# Antibody Fv variants against a WYL domain-containing protein

Target, a WYL domain-containing protein from the Parcubacteria group: MNNEQILIEAIDNRRLVNFSYENQPIRRAAPHAIYISTAGNKNLDAYQFDGYSQSGNLPDWRNFLLDKIQSLEISTENFEIARGYKSHSPKYNRSIHKI

Starting Fv, with its heavy chain (HC) and light chain (LC) each numbered sequentially: VH: EVQLVESGGGLVQPGGSLRLSCAASGFTFSDYAMSWVRQAPGKGPEWVANIFGYTGLTHYVDSVKGRFTISRDNAKNSLYLQMNSLRAEDTAVYYCAREEKLTLYFAYWGQGTLVTVSS VL: DIQMTQSPSSLSASVGDRVTVTCRASEFIDDLLNWYQQKPGKAPKVLIYAADKLQSGVPSRFSGSGSGTDFTLTISSLQPEDFATYYCQQAKKDPYTFGQGTKLEIK

Backbone model:
Amino acid sequence: MNNEQILIEAIDNRRLVNFSYENQPIRRAAPHAIYISTAGNKNLDAYQFDGYSQSGNLPDWRNFLLDKIQSLEISTENFEIARGYKSHSPKYNRSIHKI
Amino acid sequence: EVQLVESGGGLVQPGGSLRLSCAASGFTFSDYAMSWVRQAPGKGPEWVANIFGYTGLTHYVDSVKGRFTISRDNAKNSLYLQMNSLRAEDTAVYYCAREEKLTLYFAYWGQGTLVTVSS
Amino acid sequence: DIQMTQSPSSLSASVGDRVTVTCRASEFIDDLLNWYQQKPGKAPKVLIYAADKLQSGVPSRFSGSGSGTDFTLTISSLQPEDFATYYCQQAKKDPYTFGQGTKLEIK
């Protein structure tokens, strides 16, 4: 199974995910949208609750390149739609899957 | 027009086995995670197990791990619960329930099938 | 496991009464709390999901409130068809536990 298909199921079932990004320690986040950026890359917008963060400003929104997500696992923990999610944002004009 | 119909309940001795089935119709079965929820006489419901539609990942309440196996056949629109090593405390009405998308709750349940585990 | 404790265990009320049932989670569950109604011999029927969202087809006299650990189901004006057992369920993490129930009886 690839990252895109796992994230689609996590979004559909409102499941948190655990993953490593760019070989960093594990993050725990709520996936909300998978889309193609203006640069043509597959991106995930997720609300990160804990785990590794360079800025340390958690919980907060993060943008992840799908290609750099590693060790992706669906949690049995559910999430509510995170505050600040804008499903109609133009950044999602080329959405693959979103809330 | 969503319909869920359970079958396969009955009377069985402790240590025995039983296989429950749930026939689904009126929706795209493979798009939905499905659960079994049971209810012992005079008690509240207890979530037992679920299975995801795409990945097929399964999760169980601790009391049934190693004894019960949830499965699905998306081509047949069917959900199953194989119950082995049955115990008296497994006596309950077993419901097939559809997990709703985008938030977890059960809007559609079958009528239930009774499992009685007794000497 | 997250324990769900309902109060009261049973309640007698008259048609037209305002009825309140409470549910407490043993740990923080955000707004991931559902309410179900169950009549004898039937499967539970969802009334409220995500703490305060009314399920399609459920009368507006039913409402839910709360977040975190303390939640409330309110029936603003009790009708004869509302005499049933009510269950809360946490949807935060498996096992997705239900409360023990509140039986609402006609006075």

All structures and outcomes here were computed by a prediction model, and none was measured in a laboratory.

## HC Y54D

HC Y54D was predicted to be severely damaging. In CDR-H2, the tyrosine had rested against target M1 and Q5 and made a backbone hydrogen bond to target E9. The aspartate variant could not be placed reliably on the target, perhaps because it exchanged a nonpolar surface for a negative charge beside E9. The starting design remained the incumbent.

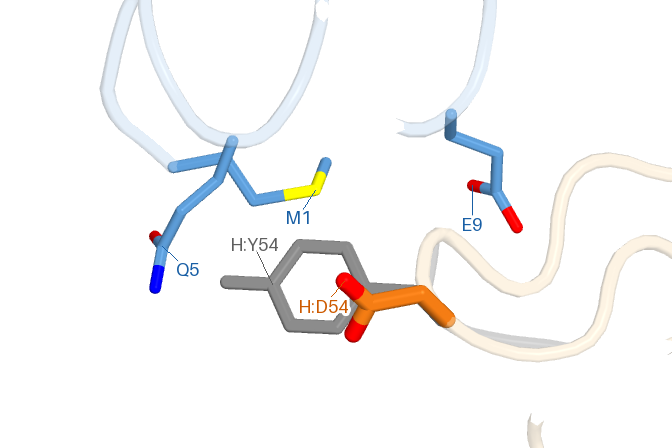
HC Y54D overlaid on the earlier pose near target M1, Q5 and E9, with the old side chain gray, the new one orange and target residues blue. Each close-up shows one of several predicted models, with close polar atoms joined by dashes; only those that persist from model to model count as bonds in the text.

## HC L102H

HC L102H outperformed the incumbent in silico and replaced it. Like leucine, the histidine in CDR-H3 bonded backbone to backbone with target D12 and lay against target R14, but its hydrogen bond to R14 came from the side chain instead of the backbone. A ring able to both pack and bond probably suited this charged patch, even though the hydrogen bond from LC Y96 to target R15 disappeared.

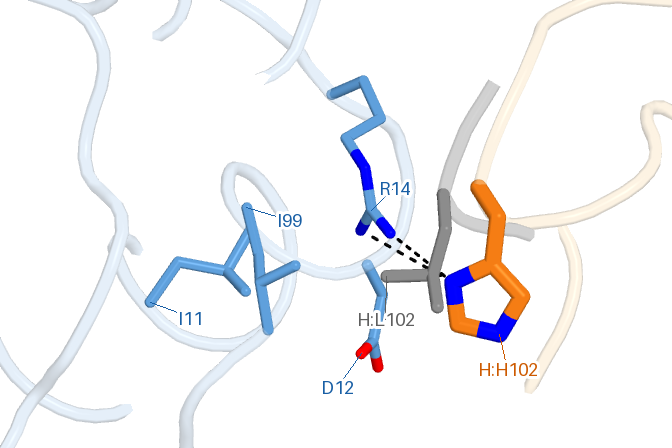
HC L102H beside target I11, D12, R14 and I99.

## HC F52L

HC F52L was predicted to be tolerated, with no real gain, and was not kept. The CDR-H2 phenylalanine had covered target E9, N13, R15 and I74, whereas leucine reached only E9 and I74. The full breadth of the ring was apparently dispensable.

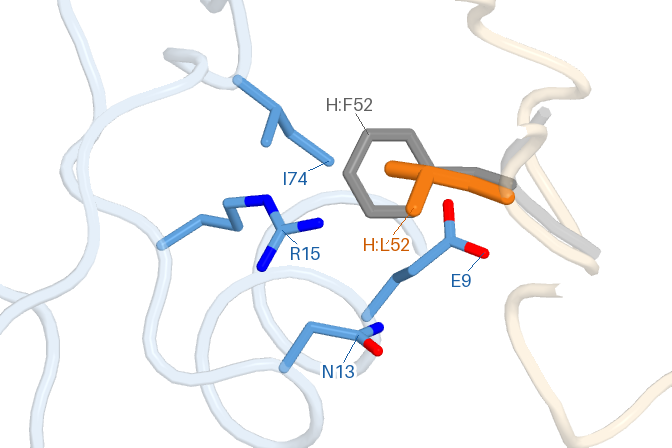
HC F52L among target E9, N13, R15 and I74.

## HC F52Y

With HC F52Y, the prediction was again level, and phenylalanine stayed. Tyrosine preserved the ring's packing and added a hydrogen bond to target R15. However, HC G53 lost its backbone bond to target E9 and HC T55 drew away from target I6, which may have cancelled the benefit.

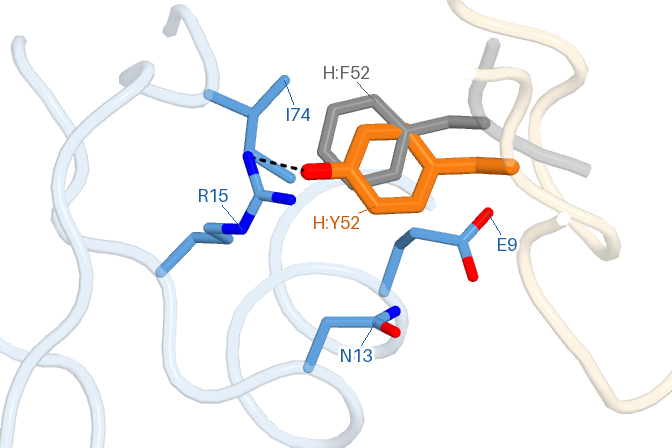
HC F52Y among target E9, N13, R15 and I74.

## HC Y54L/L104F

The HC Y54L/L104F variant came out ahead in the prediction and became the incumbent. HC L54 retained the tyrosine's contacts with Q5 and E9 on the target helix. In CDR-H3, HC F104 settled against target N78, which leucine had only grazed. Closer packing may have helped, but neither edit was tested alone.

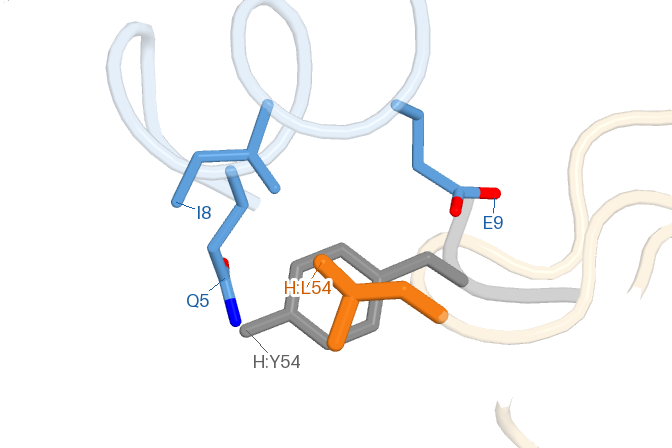
HC Y54L beside target Q5, I8 and E9.

## LC D94L

LC D94L was predicted to destabilize the complex greatly and was rejected. The CDR-L3 leucine still packed against target T76 and added a bond between their backbones, while HC H59 and LC Y96 both lost contact with T76. CDR-H3 gained contacts, so this mixed exchange did not readily explain so large a drop.

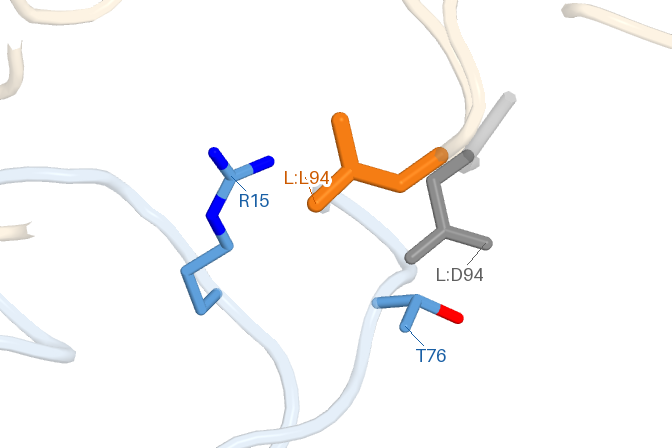
LC D94L beside target R15 and T76.

## LC D31S

The LC D31S variant was predicted to bind more tightly and took over as incumbent. The CDR-L1 aspartate had placed its negative charge close to target E80. Serine was neutral and formed a backbone hydrogen bond to that glutamate, so relief of repulsion was the likely benefit.

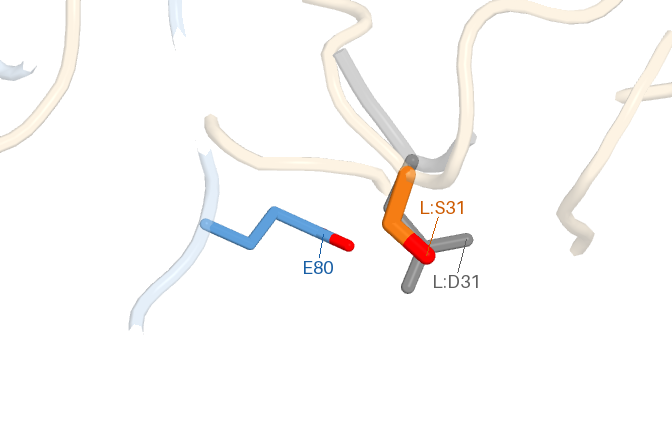
LC D31S beside target E80.

## HC H102L with LC S31D/A91G

Combining HC H102L with LC S31D/A91G left the variant far behind in the prediction, and it was discarded. HC L102 held only a backbone bond to target R14, losing the histidine's other contacts there and at target D12. LC D31 again crowded target E80 with like charge, while LC G91 in CDR-L3 kept its backbone bond to target N78. Undoing two earlier gains plausibly hurt, and the glycine's share was unknown.

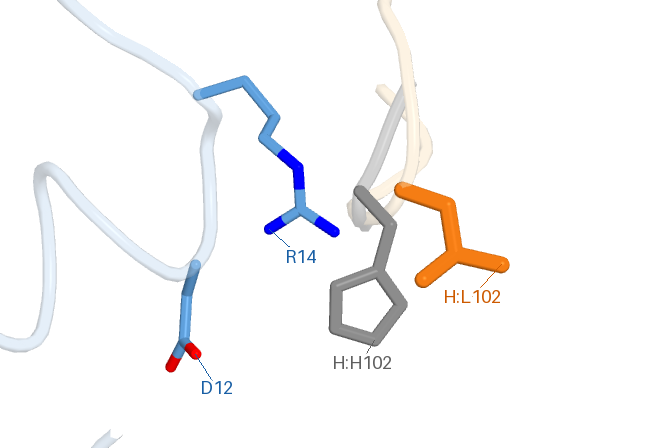
HC H102L beside target D12 and R14.

## LC D30E/S31D

LC D30E/S31D underperformed heavily in silico, leaving the incumbent unchanged. LC E30 remained a like charge near target E80 but lacked the aspartate's packing against it, and LC D31 gave up the backbone bond to E80. Two acids facing a third were probably unfavorable, although the part played by D30E was not isolated.

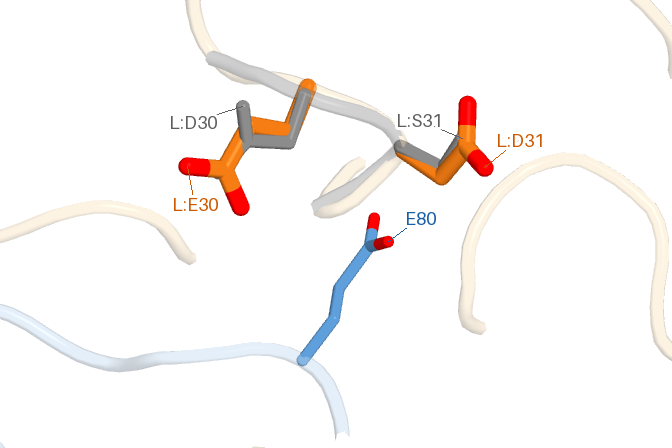
LC D30E/S31D near target E80.

## LC A91M

For LC A91M, the prediction was much weaker binding, so alanine was retained. The backbone bond to target N78 survived, but methionine made no new target contact. HC F104 gained contacts while HC H102 lost its side-chain hold on target R14, suggesting that the extra bulk disturbed CDR-H3.

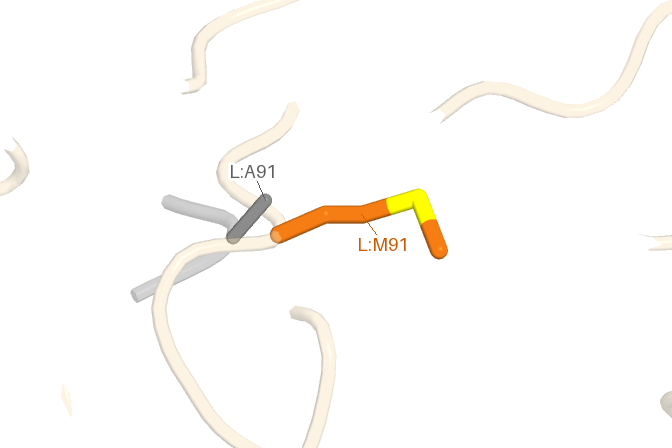
LC A91M, with no target residue close enough to be drawn.

## HC D31T

HC D31T came out level in the prediction and was not carried forward. Neither residue at this CDR-H1 position touched the target consistently, which probably explained why removing this charge made little difference.

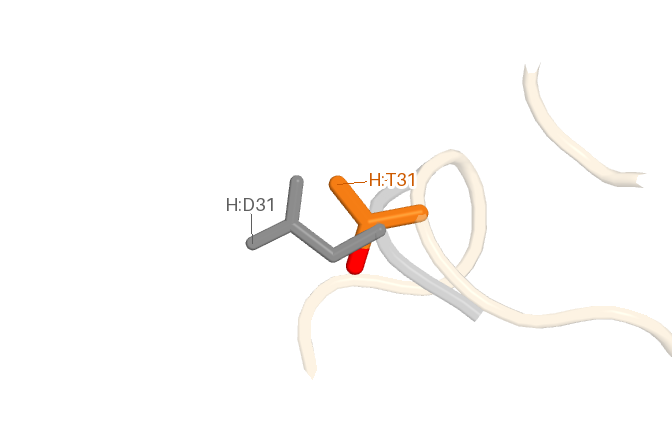
HC D31T, with no target residue near enough to appear.

## HC A33Q/F52Y

The HC A33Q/F52Y variant was predicted to bind more weakly and was set aside. In CDR-H1, glutamine hydrogen-bonded to target N13 and R15, where alanine had only brushed N13. HC Y52 also bonded to R15, and the contacts of HC G53 with target E9 and HC T55 with target I6 again vanished. Since F52Y had been neutral in an earlier incumbent, the glutamine or the pairing may have caused crowding.

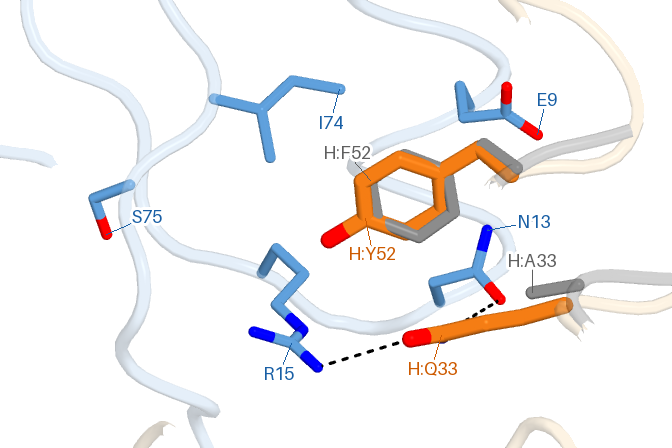
HC A33Q/F52Y among target E9, N13, R15, I74 and S75.

## LC L32S

LC L32S was predicted to be damaging and was dropped. The CDR-L1 leucine had lain against target N78 and E80, but serine made no lasting contact, and neighboring LC D30 stopped packing on E80. This polar target loop seemed to benefit from a sizeable nonpolar partner.

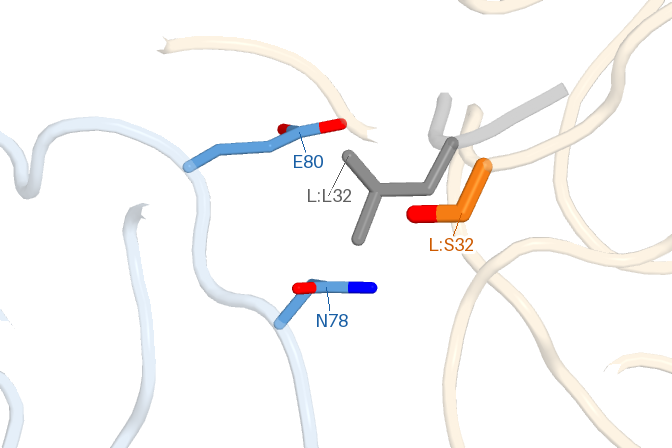
LC L32S near target N78 and E80.

## HC F52Y/T55K with LC D94E

HC F52Y/T55K together with LC D94E fell far behind the incumbent in the prediction and was not adopted. LC E94 formed a salt bridge with target R15, to which HC Y52 also bonded. Yet HC K55 lacked the threonine's hydrogen bonds to target E9 and formed no salt bridge in their place. HC G53 and L54 lost their backbone bonds to E9 too. Losing this network probably outweighed the gains, though no single edit could be blamed.

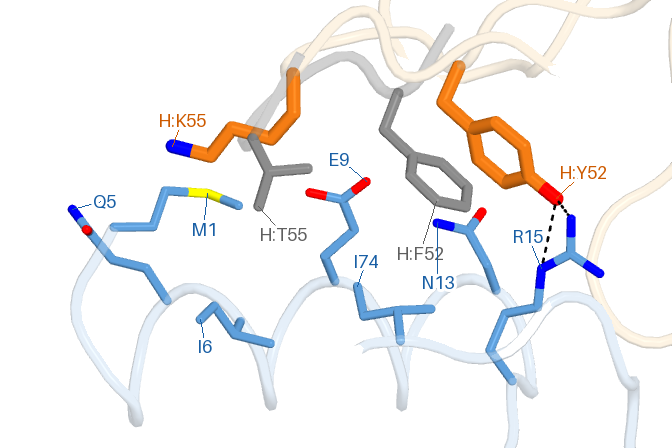
HC F52Y/T55K near target M1, Q5, I6, E9, N13, R15 and I74.

## HC F104L with LC D30E/D94L

The combination of HC F104L and LC D30E/D94L was predicted to be advantageous and became the incumbent. HC L104 packed against target R14 and N78, whereas the phenylalanine had by then scarcely reached N78. LC L94 kept the contacts with target T76 and extended to target R15, while LC E30 met target E80 much as aspartate had. HC H102 shifted its side chain from R14 to target D12, and LC S31 added a hydrogen bond to E80.

Both LC edits had appeared in variants that fared much worse. The effect of D94L thus seemed to depend on its surroundings, possibly the room left by HC L104, but credit could not be divided.

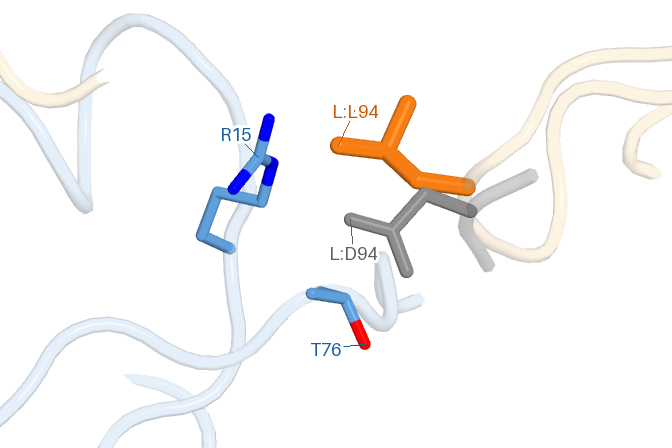
LC D94L beside target R15 and T76.

## HC L54V

HC L54V performed on a par with the incumbent in silico, and leucine stayed. Valine kept the packing on target M1 and the backbone bond to target E9 but no longer packed against Q5 or E9. A smaller nonpolar side chain apparently sufficed.

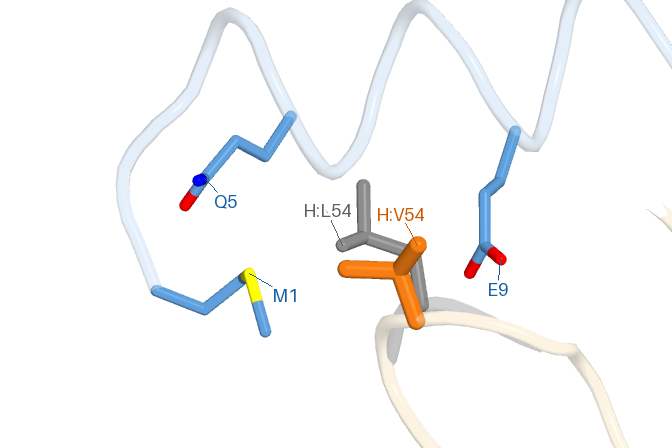
HC L54V beside target M1, Q5 and E9.

## The final design and what the predictions favored

The best design carried HC Y54L/L102H and LC D30E/D31S/D94L. It far outperformed the starting Fv in silico, with a confidently modelled interface.

Final sequence: VH: EVQLVESGGGLVQPGGSLRLSCAASGFTFSDYAMSWVRQAPGKGPEWVANIFGLTGLTHYVDSVKGRFTISRDNAKNSLYLQMNSLRAEDTAVYYCAREEKHTLYFAYWGQGTLVTVSS VL: DIQMTQSPSSLSASVGDRVTVTCRASEFIESLLNWYQQKPGKAPKVLIYAADKLQSGVPSRFSGSGSGTDFTLTISSLQPEDFATYYCQQAKKLPYTFGQGTKLEIK

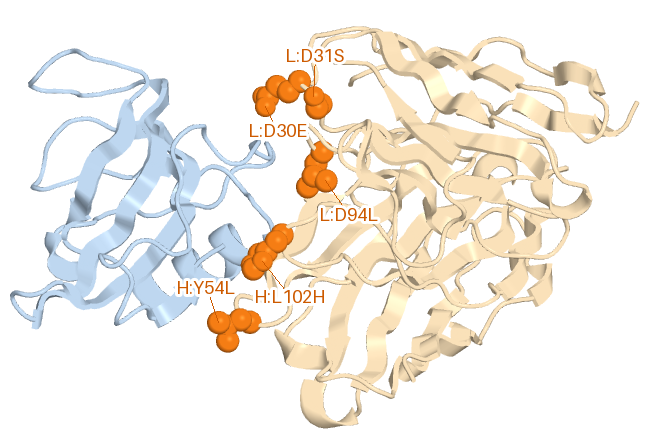
The final complex, with the target pale blue, the binder pale orange and side chains that differ from the start as orange spheres.

At the target's first helix, the predictions favored hydrogen bonds to E9 from the HC 53–55 backbone and the HC T55 side chain. HC 54 accepted tyrosine, leucine or valine but not aspartate, and HC 52 accepted an aromatic ring or leucine. Near target D12 and R14, histidine was preferred to leucine at HC 102.

Along the target's T76–E80 loop, the best design used backbone bonds from LC A91, K92 and L94, plus a salt bridge from LC K92 to target E77. The predictions favored neutral serine at LC 31, leucine at LC 32 and the small alanine at LC 91. Leucine at LC 94 came out ahead only alongside HC L104, LC E30 and LC S31.

The changes to avoid were an acid at HC 54 or LC 31, bulk at LC 91, and trading the hydrogen bonds around target E9 for new polar contacts with target R15.